The target is Mediator of RNA polymerase II transcription subunit 31 from Mucorales: MTTNGDQEKNRFQIELEFIQCLSNPWYLNNLAQQQYFKDPEFINYLEYLTYWKDPEYAKFVMYPHALYFLDLLQYPQFRDYISTSENTQEVHRMQYYHWMYLRNPPRPSEDPAAAPASAQQEQQPSATSSSSAPTS

The starting design is a helical minibinder of 83 residues: SYSEFAEEVLDFYEENGIDHDRFFSFLFKIYIILEMGSDDVEEIIEDLIESMEEYYEELGEDEEEKKKFLKKFINFIKELLNR

The binder's second helix lies across a helical face of the target. Binder Phe28 sits among the target's His65, Tyr68, Phe69, Met94, Gln95 and His98, while binder Lys29 forms a salt bridge with target Asp71. The first helix reaches the target's Tyr97 and Tyr101, and the third meets its Tyr75 and Gln77.

All structures and binding outcomes here are computed predictions, not measurements. Each trial alters the baseline, the best design so far. Residues named below belong to the binder up to position 63 and to the target beyond that.

## Trial 1

What do Phe24Gln, Phe28Ala and Met36Leu do? Phe24 rests on target His98, Phe28 fills its largely aromatic pocket, and Met36 touches Gln77, Phe78 and Tyr81.

The modelled interaction gets much weaker, with no reliable pose, so the baseline stays. Removing both rings probably costs substantial buried surface.

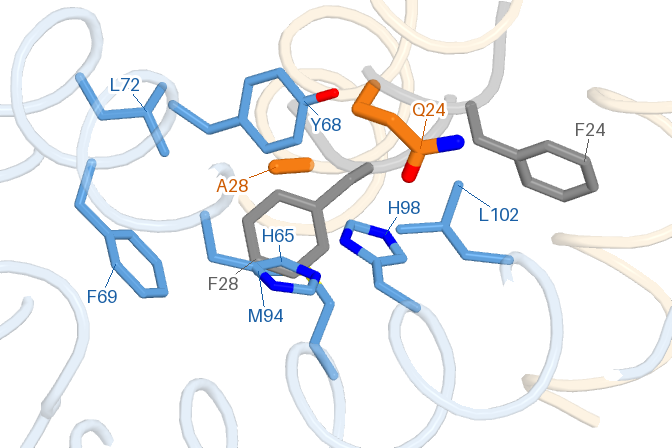
Phe28Ala and Phe24Gln near target Tyr68, Phe69 and His98, with old side chains gray, new ones orange and target residues blue. Here and below, any dashes link polar atoms that lie close in one sampled model; the description keeps to bonds found in a majority of the models.

## Trial 2

How do Ser25Gly and Ile44Met fare? Ser25 lies against target Tyr68, and Ile44 against Tyr75 and Gln77.

The calculation favors the pair, and both enter the baseline. Met44 keeps the same partners. Gly25 only grazes Tyr68, which gains a backbone hydrogen bond with Asp21. Losing the side chain may let the helix settle closer, though methionine could also contribute.

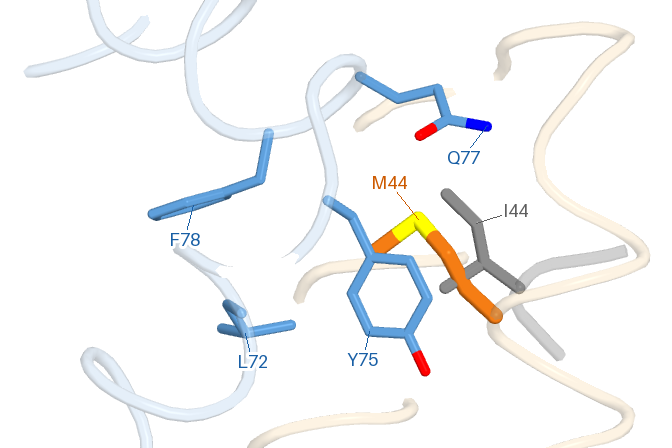
Ile44Met beside target Tyr75 and Gln77.

## Trial 3

What follows from Leu10Glu and Phe24Tyr? In this baseline Leu10 touches target Pro105, while Phe24 contacts Leu102 and makes a backbone hydrogen bond with His98.

The modelled interaction is essentially unchanged, and neither is kept. In a shifted pose, Glu10 brushes Pro106 and Pro108, while Tyr24 meets Arg103 and hydrogen-bonds to the Leu102 backbone. Gains and losses may cancel.

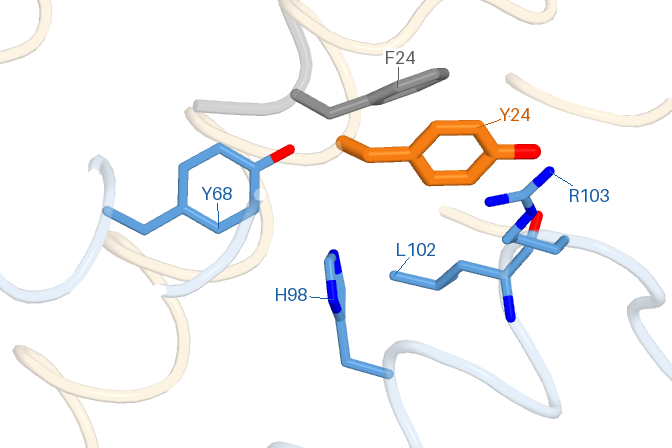
Phe24Tyr near target His98, Leu102 and Arg103.

## Trial 4

What about Phe24Tyr with Ile18Glu and Glu35Ala? Phe24 adjoins target His98 and Leu102, Ile18 has no lasting target contact, and Glu35 touches Met94 close to Glu90.

The modelled interaction gets stronger, and all three carry forward. Tyr24 now rests on Trp99, Ala35 retains Met94, and Glu18 stays off the interface. Relieving repulsion between the glutamates is a plausible, unisolated reason.

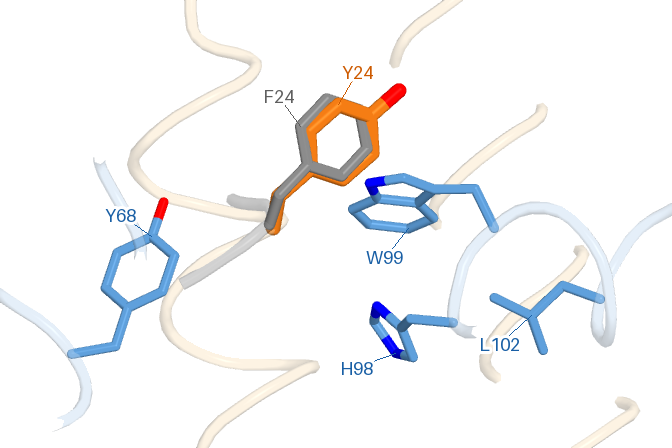
Phe24Tyr near target His98, Trp99 and Leu102.

## Trial 5

What happens with Ala6Gly and Gly25Lys? Ala6 in the first helix skims target Leu102, and Gly25 skims Tyr68.

This pair is strongly disfavored by the calculation and is dropped. Gly6 loses contact and Lys25 presses on Tyr68. The pose moves, parting Tyr24 from Trp99 and Lys29 from Tyr68 and Leu72. Lysine may crowd the interface, while glycine may loosen the first helix.

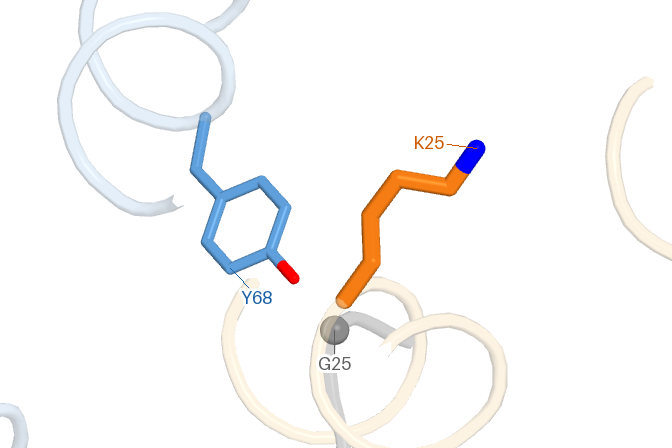
Gly25Lys beside target Tyr68, with the old binder overlaid on the new pose.

## Trial 6

How does the design take Glu7Leu, Phe28Tyr and Met44Gln? Glu7 has no regular partner, Phe28 occupies the target pocket by Phe69, and Met44 lies on Tyr75 and Gln77.

The set is computed to be highly unfavorable, yielding no dependable pose, and the baseline holds. Adding polar groups at two packing positions may be costly.

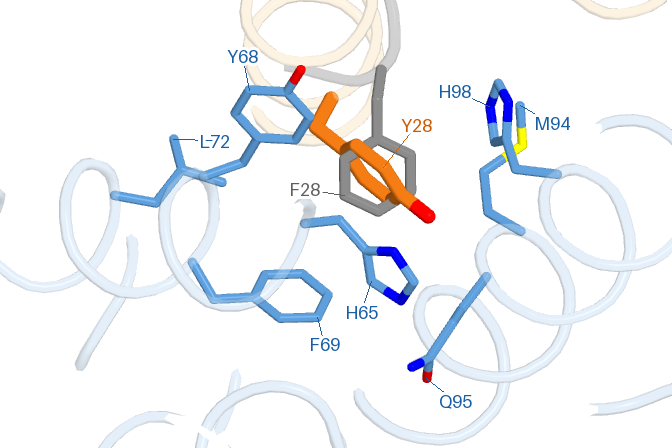
Phe28Tyr among target His65, Tyr68, Phe69 and Gln95.

## Trial 7

Where do Tyr2Asn, Tyr24Trp and Gly25Ser lead? Tyr2 hydrogen-bonds to target His98, Tyr24 touches Trp99, and Gly25 barely reaches Tyr68.

The modelled interaction gets weaker, so none is kept. Asn2 loses contact, Trp24 lies against His98, Leu102 and Arg103, and Ser25 meets Tyr68. The lost Tyr2 bond or renewed bulk at 25 may outweigh the larger ring's packing.

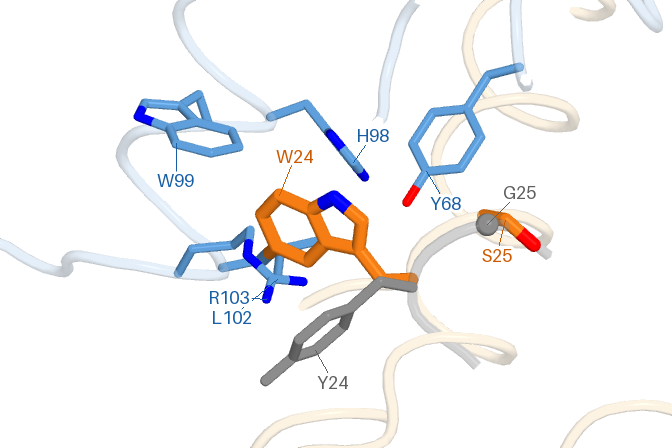
Tyr24Trp and Gly25Ser near target Tyr68, His98 and Leu102.

## Trial 8

What comes of Glu14Asp, Phe28His and Asp47Asn? Glu14 makes no steady contact, Phe28 sits in its pocket, and Asp47 hydrogen-bonds to target Tyr75.

The calculation heavily disfavors them and cannot place the binder with confidence. The baseline remains. Histidine's smaller, polar ring may suit the pocket poorly, and neutral asparagine may be a poorer acceptor for Tyr75.

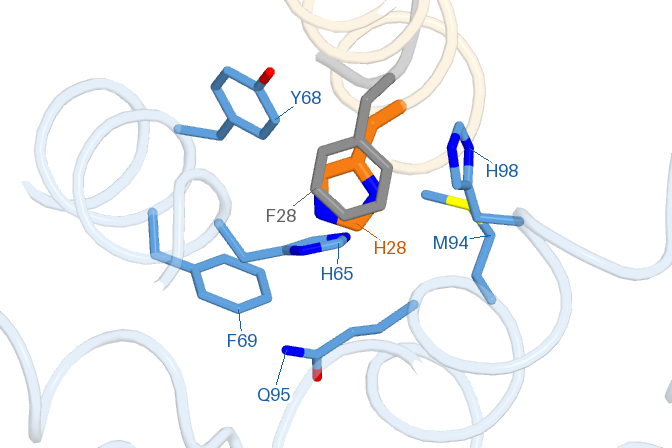
Phe28His among target His65, Tyr68 and Phe69.

## Trial 9

How does Phe28Tyr do alongside Tyr2Asn and Asp21Ser? Phe28 is in the pocket, Tyr2 bonds to target His98, and Asp21 has its backbone hydrogen bond with Tyr68.

The combination is computed to be unfavorable and is set aside. Tyr28 keeps the pocket contacts, adds Met94 and hydrogen-bonds to the Val91 backbone, so tyrosine can fit. Asn2 and Ser21 both lose their partners, which may explain the decline.

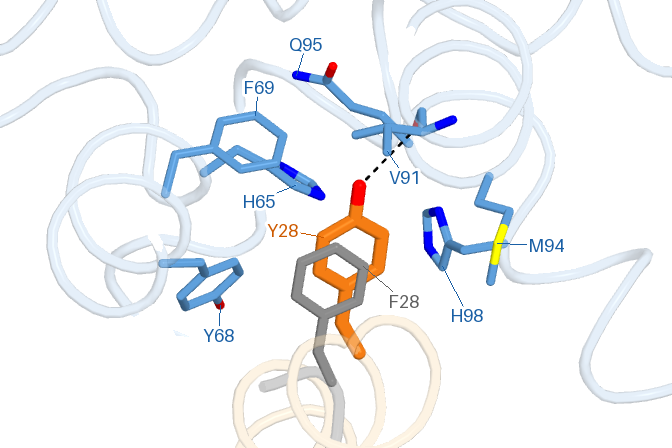
Phe28Tyr near target Phe69, Val91 and Met94.

## Trial 10

What is the effect of Leu10Glu, Ser38Pro and Asp47Lys? Leu10 now rests on target Leu102, Ser38 sits in a loop without steady contact, and Asp47 bonds to Tyr75.

The modelled interaction weakens, leaving the baseline in place. Glu10 just brushes Pro105, Pro38 finds no partner, and Lys47 touches Tyr75 without the hydrogen bond. Losing both that bond and the leucine packing probably matters.

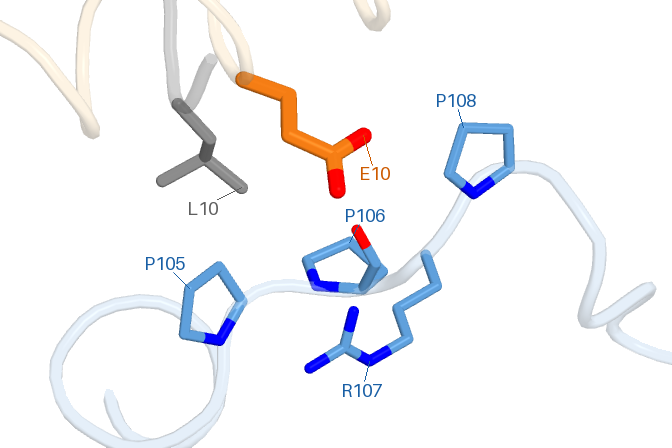
Leu10Glu near target Pro105 and Pro106, with the old binder overlaid on the new pose.

## Trial 11

What do Tyr24Gln, Ala35Leu and Met36Gln bring? Along the second helix, Tyr24 contacts target Trp99, Ala35 contacts Met94, and Met36 contacts Gln77, Phe78 and Tyr81.

The modelled interaction is far weaker, no trustworthy pose emerges, and none is retained. Glutamine probably replaces nonpolar packing poorly, while leucine may crowd Met94.

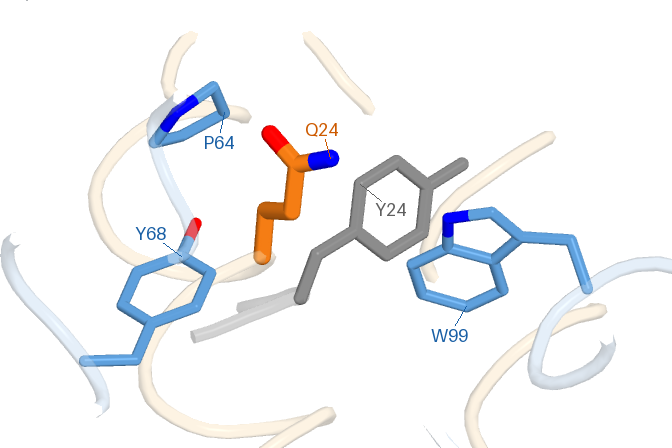
Tyr24Gln near target Tyr68 and Trp99, with the variant overlaid on the earlier pose.

## Trial 12

How do Ala6Tyr, Leu10Met and Gly25Leu play out? Ala6 grazes target Leu102, Leu10 lies against it, and Gly25 grazes Tyr68.

They are computed to be very unfavorable and are discarded. Tyr6 reaches Tyr101 and Leu25 meets His65 and Tyr68, but the pose shifts, Met10 loses contact and Lys29 leaves Leu72. The added bulk may push the binder out of position.

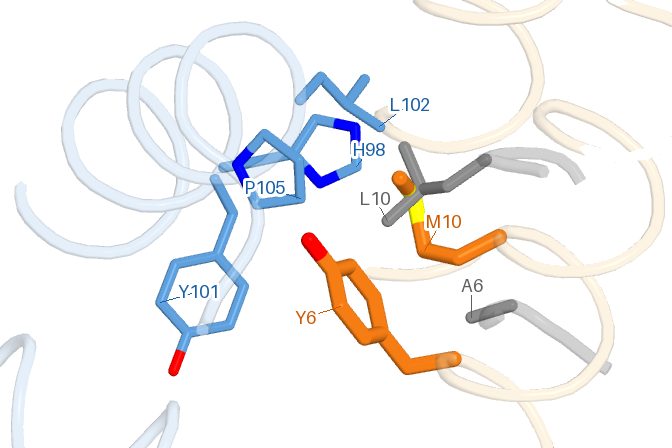
Leu10Met and Ala6Tyr near target Tyr101 and Leu102, with the old binder overlaid on the new pose.

## Trial 13

What results from Lys29Ile, Ile33Met and Met44Trp? Lys29 pairs with target Asp71 and touches Tyr68 and Leu72, Ile33 touches Leu72, and Met44 touches Tyr75 and Gln77.

The calculation strongly disfavors the set, so the baseline stands. The new residues keep those packing partners, and Met33 adds Tyr75, but the salt bridge disappears and the pose moves. The missing charge or tryptophan's bulk could be responsible.

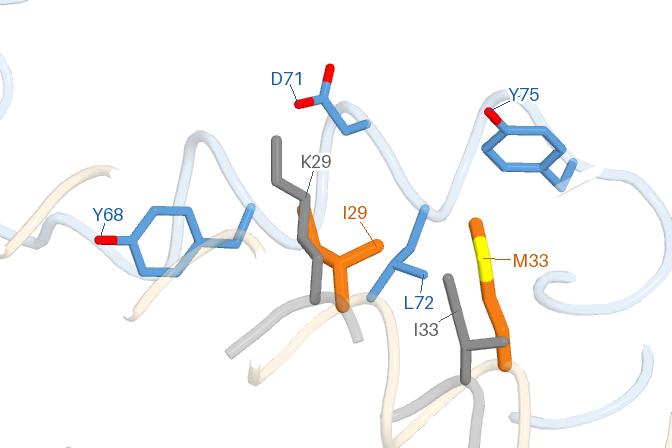
Lys29Ile and Ile33Met near target Asp71, Leu72 and Tyr75.

## Trial 14

What happens with Leu10Arg and Gly25Phe? Leu10 contacts target Leu102, and Gly25 sits lightly against Tyr68.

The modelled interaction gets much weaker, and neither carries forward. Arg10 has no stable partner, while Phe25 lies on Tyr68. As with lysine and leucine, extra contact at 25 accompanies a steep decline, suggesting little room there, though position 10 also changes here.

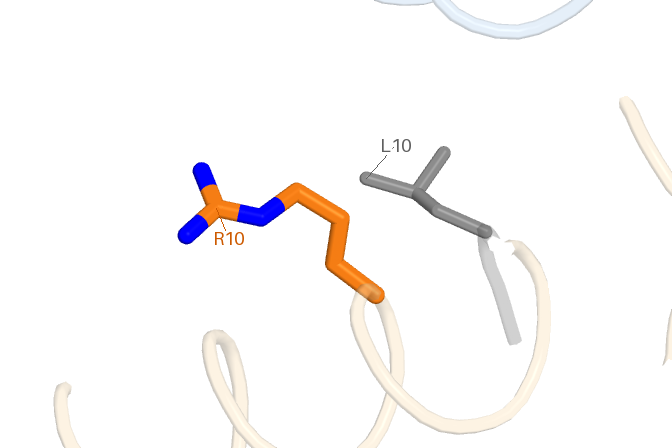
Leu10Arg, with the old binder overlaid on the new pose and no target residue near enough to draw.

## Trial 15

How do Glu14Tyr, Tyr31Glu and Ile32Thr fare? Glu14 lacks a steady partner, Tyr31 rests on target Met94 and His98, and Ile32 touches Leu72, Phe78, Val91 and Met94.

The calculation favors them, and all join the baseline. Tyr14 lies on Pro105, Glu31 hydrogen-bonds to His98, and Thr32 retains Leu72 and Phe78. The pose shifts: Tyr24 leaves Trp99, Glu7 bonds to Tyr97, and Leu10 and Asp11 engage Tyr101. Smaller residues on the second helix may let the first dock more fully.

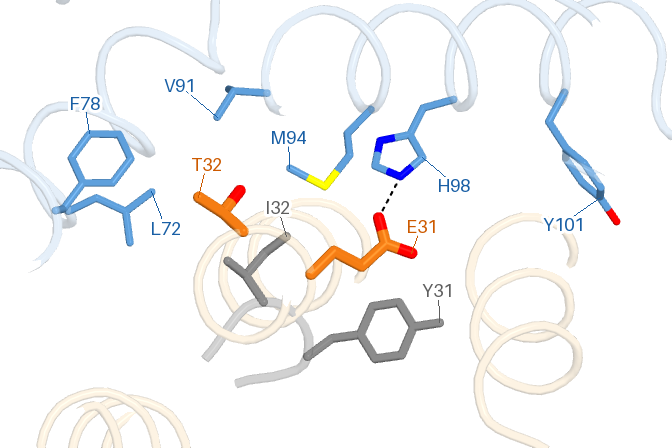
Ile32Thr and Tyr31Glu near target Leu72, Phe78 and His98.

## Trial 16

What follows from Leu10Glu, Thr32Ile and Asp47Lys? Leu10 now nestles among target His98, Tyr101 and Leu102, Thr32 touches Leu72 and Phe78, and Asp47 bonds to Tyr75.

The modelled interaction gets weaker, and the baseline is retained. Ile32 regains Val91 and Met94, but Glu10 loses contact and Lys47 lacks the hydrogen bond. In the altered pose, Glu7 and Asp11 lose their bonds too, so disengagement of the first helix is a likely cause.

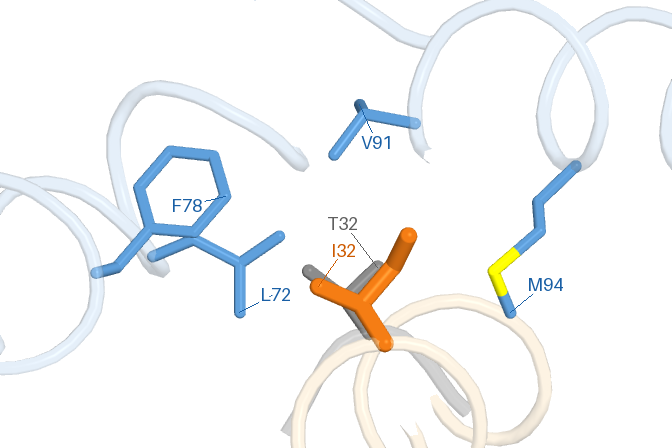
Thr32Ile among target Leu72, Phe78, Val91 and Met94.

## Trial 17

What do Phe28Gln, Ile33Met and Glu63Asp do? Phe28 contacts target His65, Tyr68, Phe69 and Gln95, Ile33 contacts Leu72, and Glu63 lies in a loop off the interface.

The set is computed to be unfavorable and is not kept. Gln28 stays in the pocket but loses Gln95, Met33 scarcely reaches Leu72, and Asp63 has no partner. Poorer nonpolar packing is a reasonable explanation.

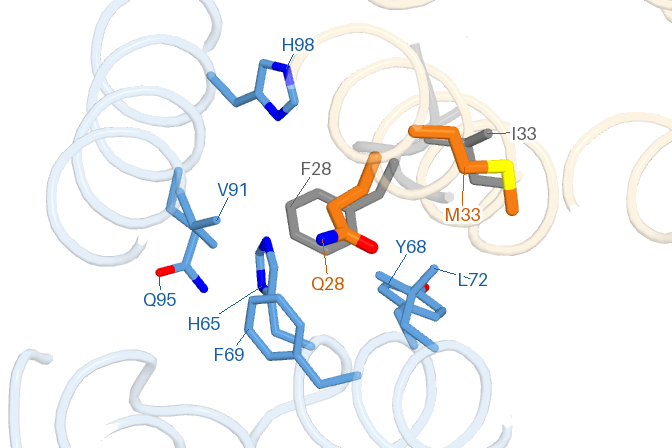
Phe28Gln and Ile33Met near target Tyr68, Phe69 and Leu72.

## What this target wants

The best design comes from trial 15, with a modelled interaction far stronger than at the start and a confidently predicted interface: SYSEFAEEVLDFYYENGEDHDRFYGFLFKIETILAMGSDDVEEMIEDLIESMEEYYEELGEDEEEKKKFLKKFINFIKELLNR

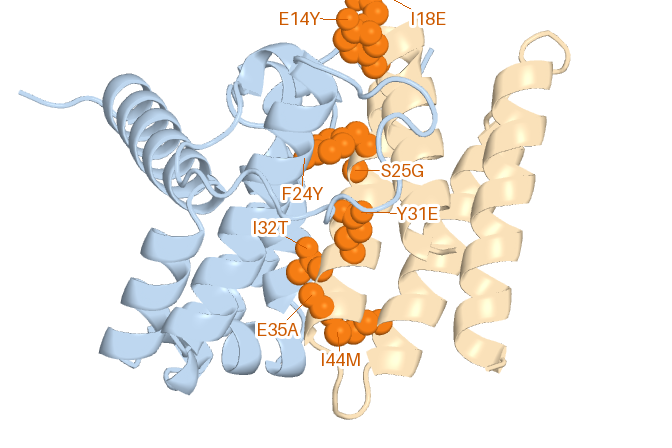
The final complex, with the target pale blue, the binder pale orange and side chains that differ from the start as orange spheres.

Because substitutions come in groups, individual preferences are inferences. On the binder's second helix, the predictions favor phenylalanine at 28 in the pocket by target Phe69, tyrosine at 24, now bonded to His65 and His98, and glycine at 25 facing Tyr68. They also favor Lys29 opposite Asp71, Glu31 bonded to His98, compact Thr32 and Ala35, and nonpolar Ile33 and Met36 against Leu72 and Phe78 respectively.

On the first helix, Leu10, Tyr13 and Tyr14 cover the target's Leu102 and Pro105 region, while Glu7 and Asp11 bond to its Tyr97 and Tyr101. On the third, flexible Met44 and the acceptor Asp47 suit target Tyr75.

The predictions argue against bulk at 25, small or polar replacements at 28, glutamine at 24, and losing the charge at 29 or the acceptor at 47. They also discourage an acid facing target Glu90, and a charge at 10 once that position packs on Leu102.